# Substitutions in a minibinder against a response regulatory domain-containing protein

The target is a response regulatory domain-containing protein.

Target sequence: MSSHYRFRPIEILLVEDSPSDANLIQISFKQAKIANNLHWVEDGETALDYLLQQGDYANTPRPDLIVLDLNLPGMDGQEVLTSVKSDPTLKRIPVIVLTTSEDEEDILKSYELNANCYITKPIDIQQFMRMVQLLEEFWLAAVQLPSE

Starting binder sequence: SDYDLILRDFAIIMVSTIMAFKKLLDKDADIDDFLKAMKKILKKDYGYSDKEAKKVVKVIKRLFDYFGAEAFEKLRKIMREIFKGR

The two are predicted to dock like this:
Amino acid sequence: MSSHYRFRPIEILLVEDSPSDANLIQISFKQAKIANNLHWVEDGETALDYLLQQGDYANTPRPDLIVLDLNLPGMDGQEVLTSVKSDPTLKRIPVIVLTTSEDEEDILKSYELNANCYITKPIDIQQFMRMVQLLEEFWLAAVQLPSE
Amino acid sequence: SDYDLILRDFAIIMVSTIMAFKKLLDKDADIDDFLKAMKKILKKDYGYSDKEAKKVVKVIKRLFDYFGAEAFEKLRKIMREIFKGR
């Protein structure tokens, strides 16, 4: 029984046009001990509709975490990041950006587009899962510590 | 309780932990440097009050006491492998 960890699942929005890359992230969160619901969208326009609860997404839960691939067809992933960080109702949502190179990360930082975290693709699934597991183990142990 | 904040904001706490380690990757940083980075990130990027940020730092100190001294270096090693590659 794992109810000790959380009463409400973490809502995760994954913005990724590559099914293979999306699958790597989905596997990681499916195996996580922390309850979560991962919602996958394939482009920036749909991501913004989701975040702004427009159209088909009017009743979706607001994400607790955004995982955003900047390398999207059509709408620039940078536009999604800008929209999130400039909107007072969205800017507190942590954003993990998936980049293709360290050069792309440096360019975004030079424009002061501050994602909370950047991870360079290709994603090593074993390393990513190990990070998730270690962070879970570390932070979930907190519920076992005595209060003062 | 102190743990209610951690559970309420778990995604913020997880990402802040990653941010703090990434900020310190190229430095000869210790646990105190990590705690300072966490507090700054929570207050600056997520609007935590000083009291709230101190609660998180207190939990981190207890967690490192619980897991032992090598836990910090273990986490650093994994973060370096992810962000620096080979």

All structures and binding effects described here are model predictions, and none is an experimental measurement.

## Step 1: K22→M/Y46→I

The starting design is the first parent, meaning the best design so far. Its K22 forms a salt bridge with target E105 and a hydrogen bond to the Y118 backbone, while its Y46 lies against target R92 and P94 and hydrogen-bonds to N116.

Predicted affinity falls, and the parent is kept. M22 only grazes target C117, and I46 retains just R92. Neither side chain can replace the lost polar bonds, which probably outweigh new contacts between R92 and binder G47, Y48 and E52.

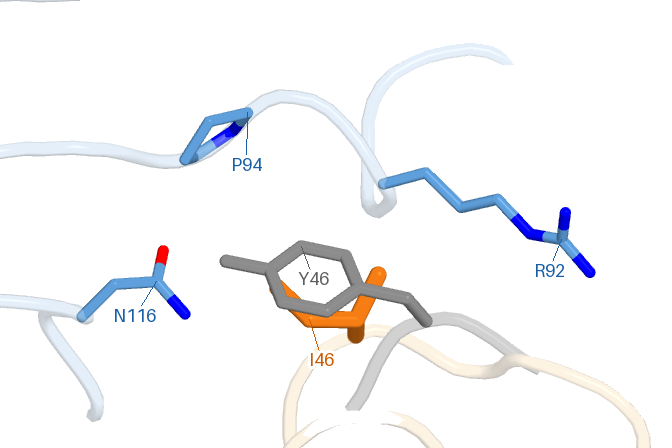
Y46→I near target R92, P94 and N116, with the old side chain in gray, the new one in orange and target residues in blue. The close-ups each come from a single predicted structure, whose polar contacts are dashed; the description keeps to bonds found in a majority of the models.

## Step 2: Y48→I/F83→Y

Binder Y48, in a loop, brushes target R92. F83, in helix 5, rests on target C117 and I119.

The variant is a poorer predicted binder and is dropped. I48 has no lasting target contact, and Y83 only skims C117 and Y118. Binder M79 also leaves target L135. Looser packing along helix 5 may contribute, although the two substitutions cannot be separated.

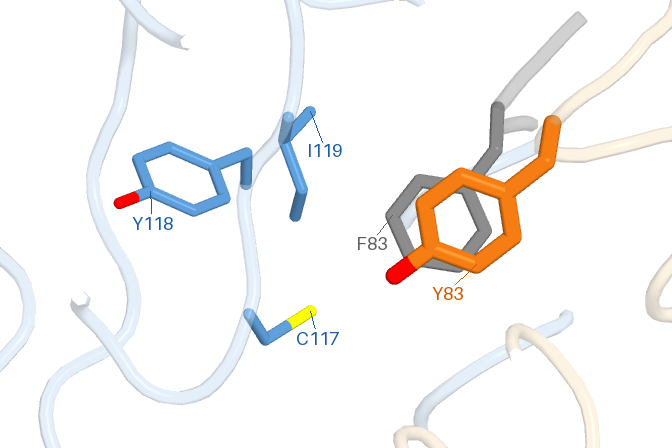
F83→Y with target C117, Y118 and I119.

## Step 3: I78→Y/I82→T

Both positions lie in binder helix 5, where I78 touches target L134 and I82 touches Q127 and M131.

The pair is predicted to be harmless but no improvement, so the parent stays. Y78 and T82 keep the same partners, suggesting that this patch accommodates changes in size and polarity.

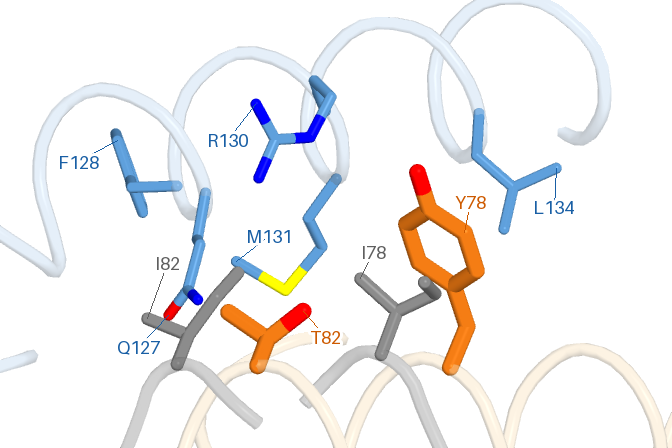
I78→Y/I82→T with target Q127, R130, M131 and L134.

## Step 4: Y3→V/F83→K

Binder Y3, in helix 1, contacts target A142, and F83 covers target C117 and I119.

Predicted affinity is essentially unchanged, and neither substitution is adopted. V3 reaches A142 and V143, whereas K83 makes no persistent contact. Either the F83 ring is dispensable in this parent or V3 offsets its removal.

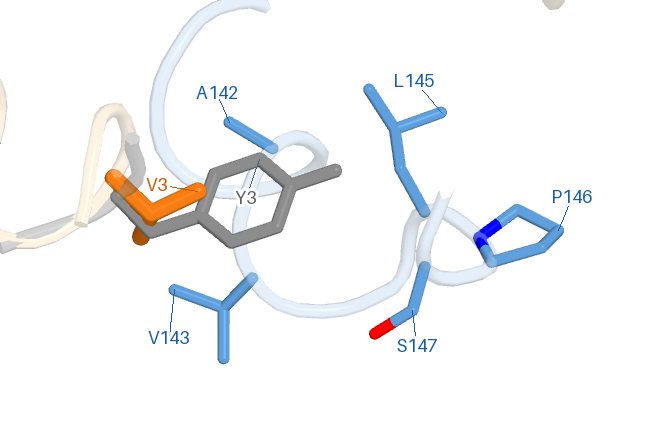
Y3→V with target A142, V143 and L145.

## Step 5: F10→W/I82→V

F10, in binder helix 2, sits in a hydrophobic cluster of target I10, I34, W139 and L140. Binder I82 meets target Q127 and M131.

This combination is expected to enhance affinity and becomes the parent. W10 keeps the whole cluster and adds target E136, while V82 keeps both partners. Binder M19 gains target C117, and binder K74 and L75 gain L134. The larger indole may cover the cluster more fully and the smaller valine may let helix 5 settle, but neither effect is isolated.

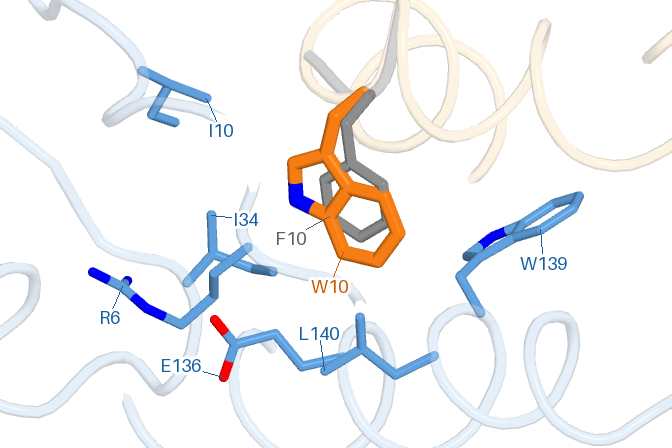
F10→W with target I10, I34, E136, W139 and L140.

## Step 6: L7→V/V82→I

In the new parent, binder L7 contacts target Y5 and F7, and V82 contacts target Q127 and M131.

The result is a predicted loss, and the parent stands. The shorter V7 retains only target F7, while I82 touches the same residues as valine. Binder M19 loses target A115 and C117, and D45 loses A115, although Y46 gains a hydrogen bond to target N116. Reduced reach at position 7 or the restored methyl group at 82 could be responsible.

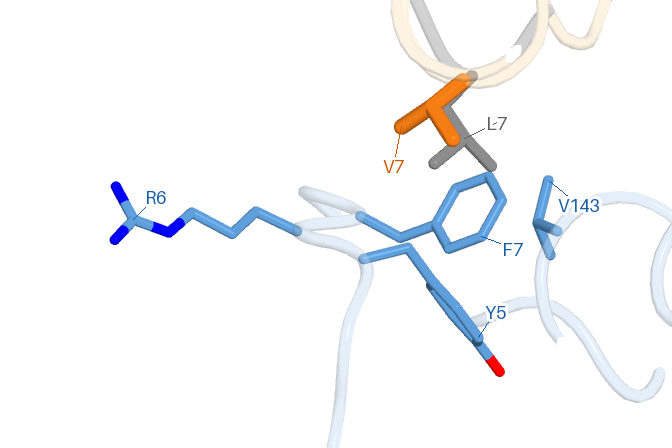
L7→V with target Y5, F7 and V143.

## Step 7: Y3→W/R86→W

Here binder Y3 lies on target A142 and L145 and hydrogen-bonds to the P146 backbone. R86, the binder's last residue, has no stable partner on the target.

Predicted affinity falls sharply, and the variant is discarded. W3 contacts A142 and V143 without the hydrogen bond. W86 spreads over target C117, Y118, I119 and D124, while binder K22 loses its bond to the Y118 backbone and M19 and D45 leave target A115. The terminal indole may disturb neighboring interactions, so added contact need not be useful contact.

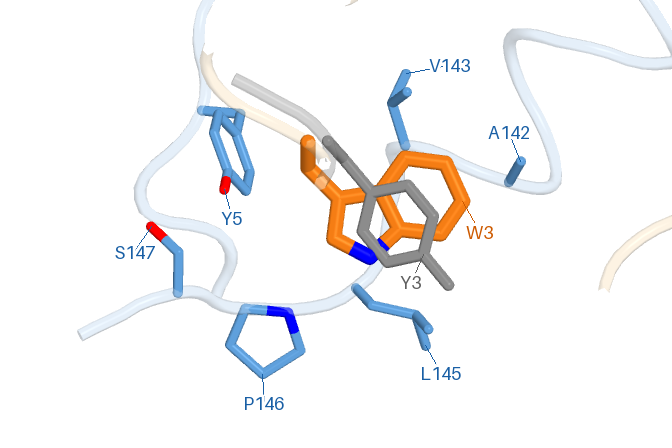
Y3→W with target A142, V143, L145 and P146.

## Step 8: I18→M/F64→I

I18, in binder helix 2, touches target C117, M131 and L135. F64, in helix 4, touches target F138.

The pair is predicted to be helpful and is carried forward as the parent. M18 keeps these partners and extends to target I96, and I64 still meets F138. Binder V56 gains target W139 and V82 gains I119, though binder F67 and K74 lose some packing. Flexible, unbranched methionine plausibly fits deeper between the target's strands and helix, but the smaller residue at 64 may also contribute.

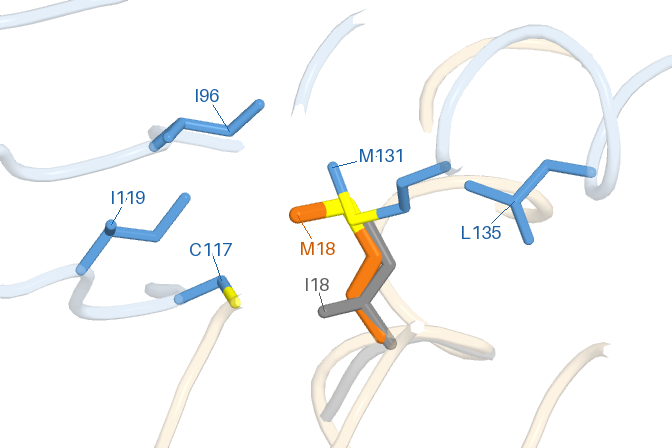
I18→M with target I96, C117, M131 and L135.

## Step 9: D4→E/I78→T

Binder D4 makes no regular target contact, whereas I78 now spans target Q127, R130, M131 and L134.

The change is predicted to be neutral and is not retained. E4 touches and hydrogen-bonds to target Y5, T78 gives up Q127, and binder R8 comes near the similarly charged target R92. These small effects may cancel, or each may matter little.

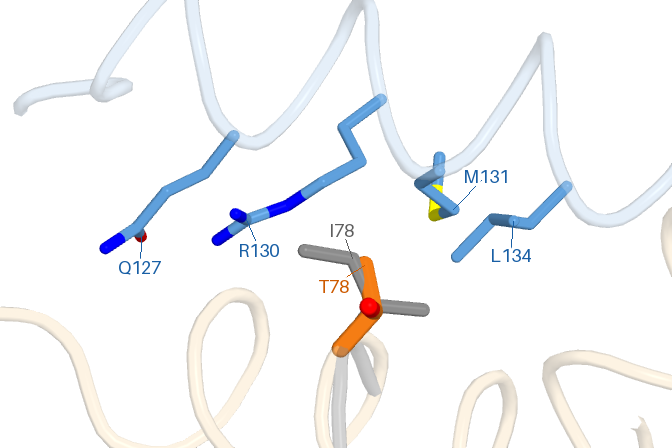
I78→T with target Q127, R130, M131 and L134.

## Step 10: Y3→I/F67→W

Binder Y3 rests on target A142, and F67, in helix 4, on target A141 and L145.

Predicted binding stays about level, leaving the parent in place. I3 adds target V143, W67 keeps only A141, and binder M38 and V59 lose target W139. Neither position appears to demand one exact hydrophobic shape.

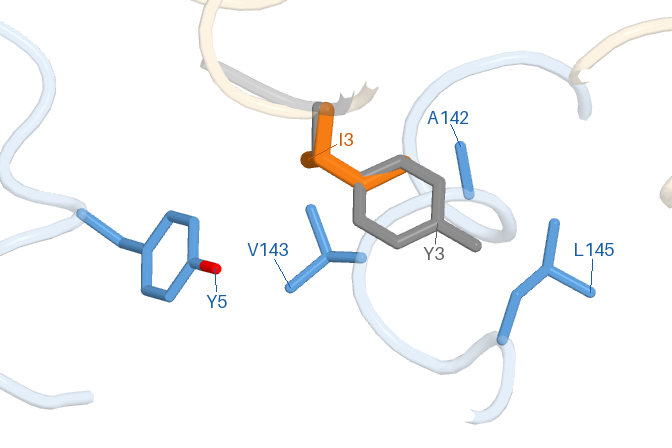
Y3→I with target A142, V143 and L145.

## Step 11: L63→G/V82→W

L63, in binder helix 4, nestles among target F138, A141, A142 and L145. Binder V82 contacts target I119, Q127 and M131.

A large predicted loss follows, and both substitutions are rejected. G63 makes only glancing contact with F138 and A142, while W82 trades M131 for target D124 and F128. Binder M18 loses target I96, and K22 loses its backbone hydrogen bond. Glycine probably leaves a cavity and destabilizes the helix, and the indole may add to the damage.

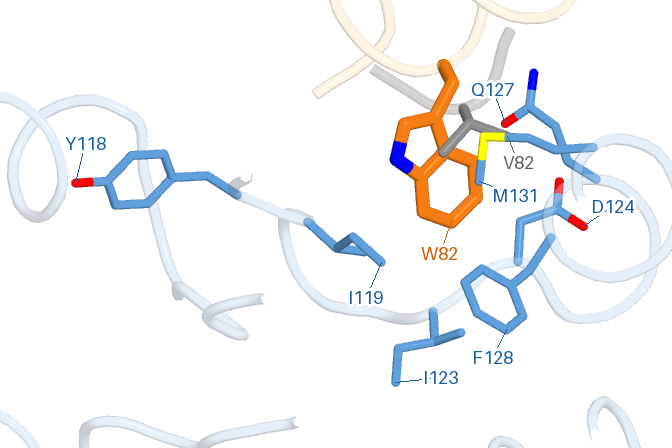
V82→W with target I119, D124, Q127, F128 and M131.

## Step 12: K22→N/D45→N

Binder K22 links target E105 and the Y118 backbone. D45, in helix 3, touches target A115.

These substitutions are expected to reduce affinity, so the parent is unchanged. N45 keeps A115, but the short, neutral N22 scarcely reaches E105 and makes neither bond. Together with step 1, this suggests that position 22 benefits from lysine's length and charge, though both variants carry a second substitution.

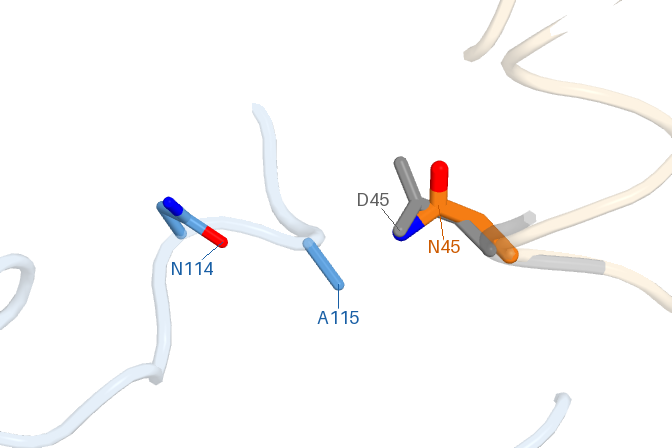
D45→N with target N114 and A115.

## Step 13: I6→V/V59→I

Binder I6 and V59 approach target W139 from helices 1 and 4, respectively.

The variant is neither a better nor a poorer predicted binder and is set aside. V6 and I59 both stay on W139, while binder W10 picks up target F7 and F67 regains F138. The packing around W139 apparently tolerates this exchange of a methyl group.

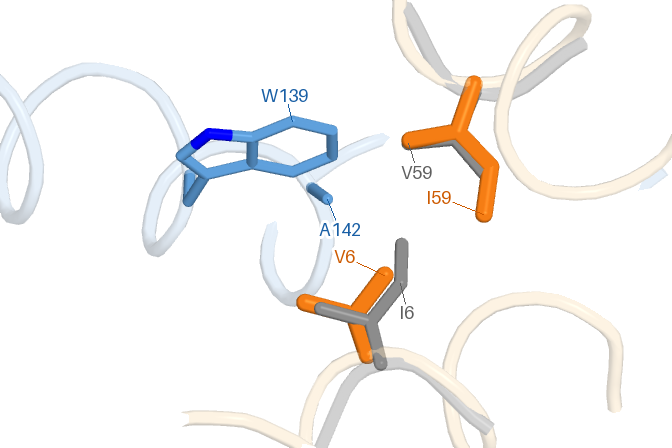
I6→V/V59→I with target W139 and A142.

## Step 14: R62→N/F83→K

Binder R62 runs along target L145 and hydrogen-bonds to the P146 backbone. Binder F83 lies on target C117 and I119.

The pair is predicted to be very harmful and is not adopted. N62 only brushes L145 and E148, and K83 again has no steady partner. Binder M38, L75 and I78 lose target W139, L135 and Q127, respectively. Because F83→K is tolerated in step 4, suspicion falls on the loss of arginine's reach to the target's tail, although the parent and accompanying substitution differ.

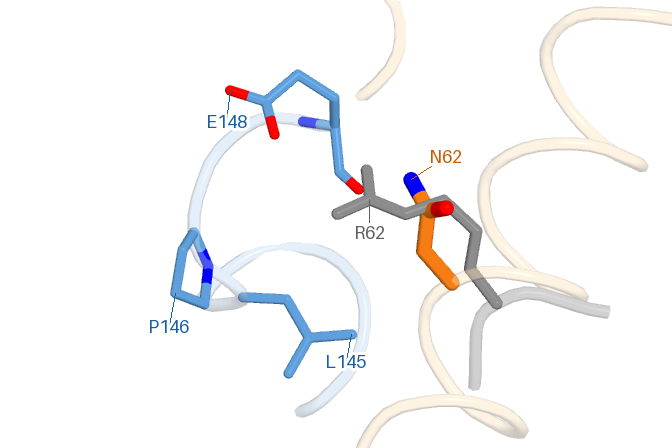
R62→N with target L145, P146 and E148.

## Step 15: L7→M/F67→Y

In this parent, binder L7 just grazes target Y5, and F67 contacts target A141 and L145.

Predicted affinity hardly moves, and the parent remains. M7 reaches target Y5, F7 and L140, while Y67 lies on F138 and A141 and hydrogen-bonds to the E137 backbone. The contacts do not explain why these additions bring no benefit.

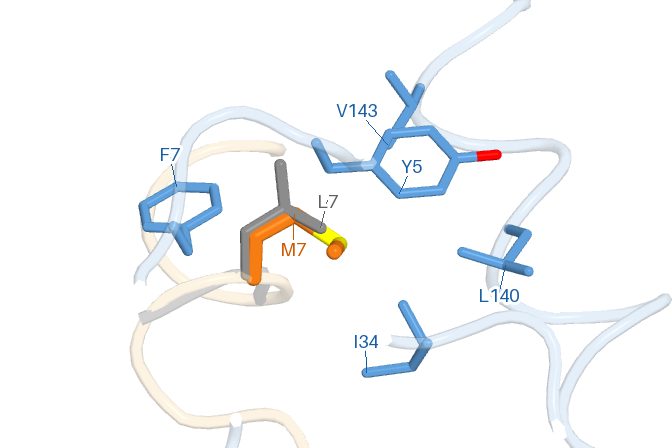
L7→M with target Y5, F7 and L140.

## Step 16: I78→Y/V82→Y

Binder I78 touches target Q127, R130, M131 and L134, and V82 touches target I119, Q127 and M131.

There is no clear predicted gain or loss, and the tyrosines are not kept. Y78 retains its partners and hydrogen-bonds to the Q127 backbone. Y82 trades I119 for target D124 and bonds to the Y118 backbone, which binder K22 releases. Binder M18 and M19 lose target I96 and C117, so the new interactions seem to replace existing ones.

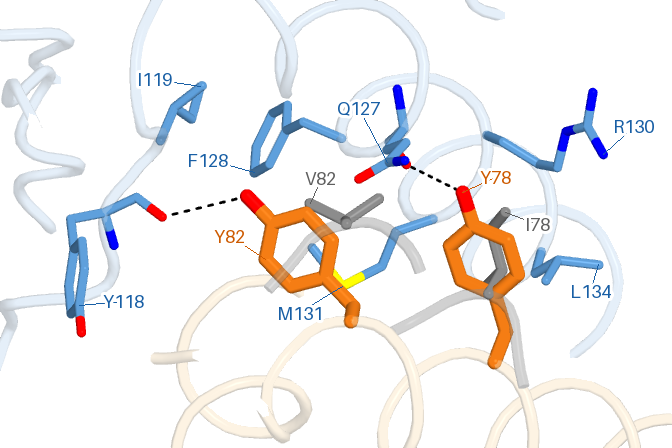
I78→Y/V82→Y with target Y118, I119, Q127, R130, M131 and L134.

## Step 17: K74→E/L75→F

Binder K74 skims target L134, and L75 sits against target L134, L135 and F138.

The outcome is a predicted loss, and the parent is retained. E74 forms a salt bridge with target R130 and F75 keeps leucine's partners, but binder M38 loses target W139 and I78 loses Q127. The rigid ring may shift the helices, and an exposed salt bridge may be too weak to compensate.

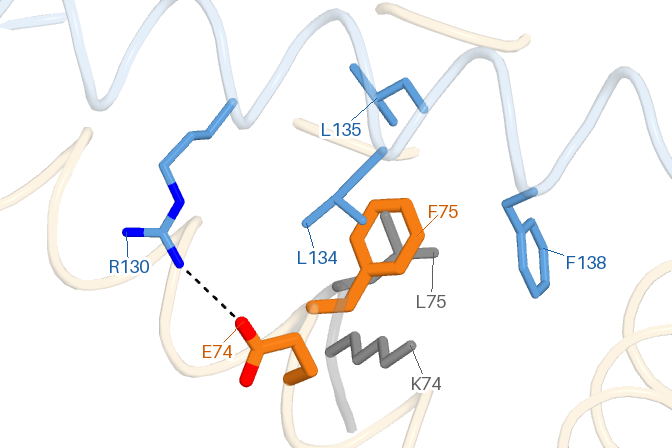
K74→E/L75→F with target R130, L134, L135 and F138.

## Final design and target preferences

The best design is the product of step 8 and carries F10→W/I18→M/F64→I/I82→V. It is a far better predicted binder than the starting design, and its interface is modelled with confidence.

Final binder sequence: SDYDLILRDWAIIMVSTMMAFKKLLDKDADIDDFLKAMKKILKKDYGYSDKEAKKVVKVIKRLIDYFGAEAFEKLRKIMREVFKGR

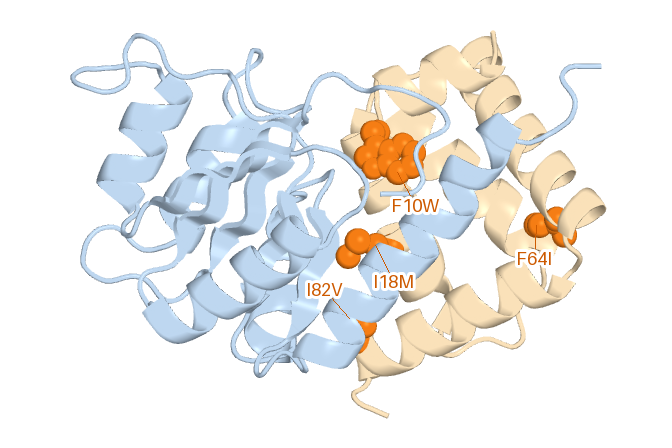
The final complex, with the target in pale blue, the binder in pale orange and side chains that differ from the start as orange spheres.

The predictions favor a broad hydrophobic face, with the caveat that every substitution is tested in a pair. In binder helix 2, they favor a large aromatic at 10 against target I34, W139 and L140, and a flexible nonpolar side chain at 18 reaching target I96, C117, M131 and L135. Aliphatic residues at binder 63, 64 and 75 suit target F138. Binder 6, 13, 17 and 60 surround target W139, although only position 6 among them is varied.

At the edges, the predictions favor long, positively charged side chains: binder K22 for target E105 and the Y118 backbone, and R62 for L145 and the P146 backbone. Binder Y46 is best retained beside target R92 and P94. Valine suits binder 82, though tyrosine is tolerated, and positions 3, 67 and 78 accept several side chains.

The predictions argue against removing the polar anchors, placing glycine at binder 63, or adding bulk at 75 or 86. New salt bridges and extra contacts appear to offer little when they come at the expense of existing packing.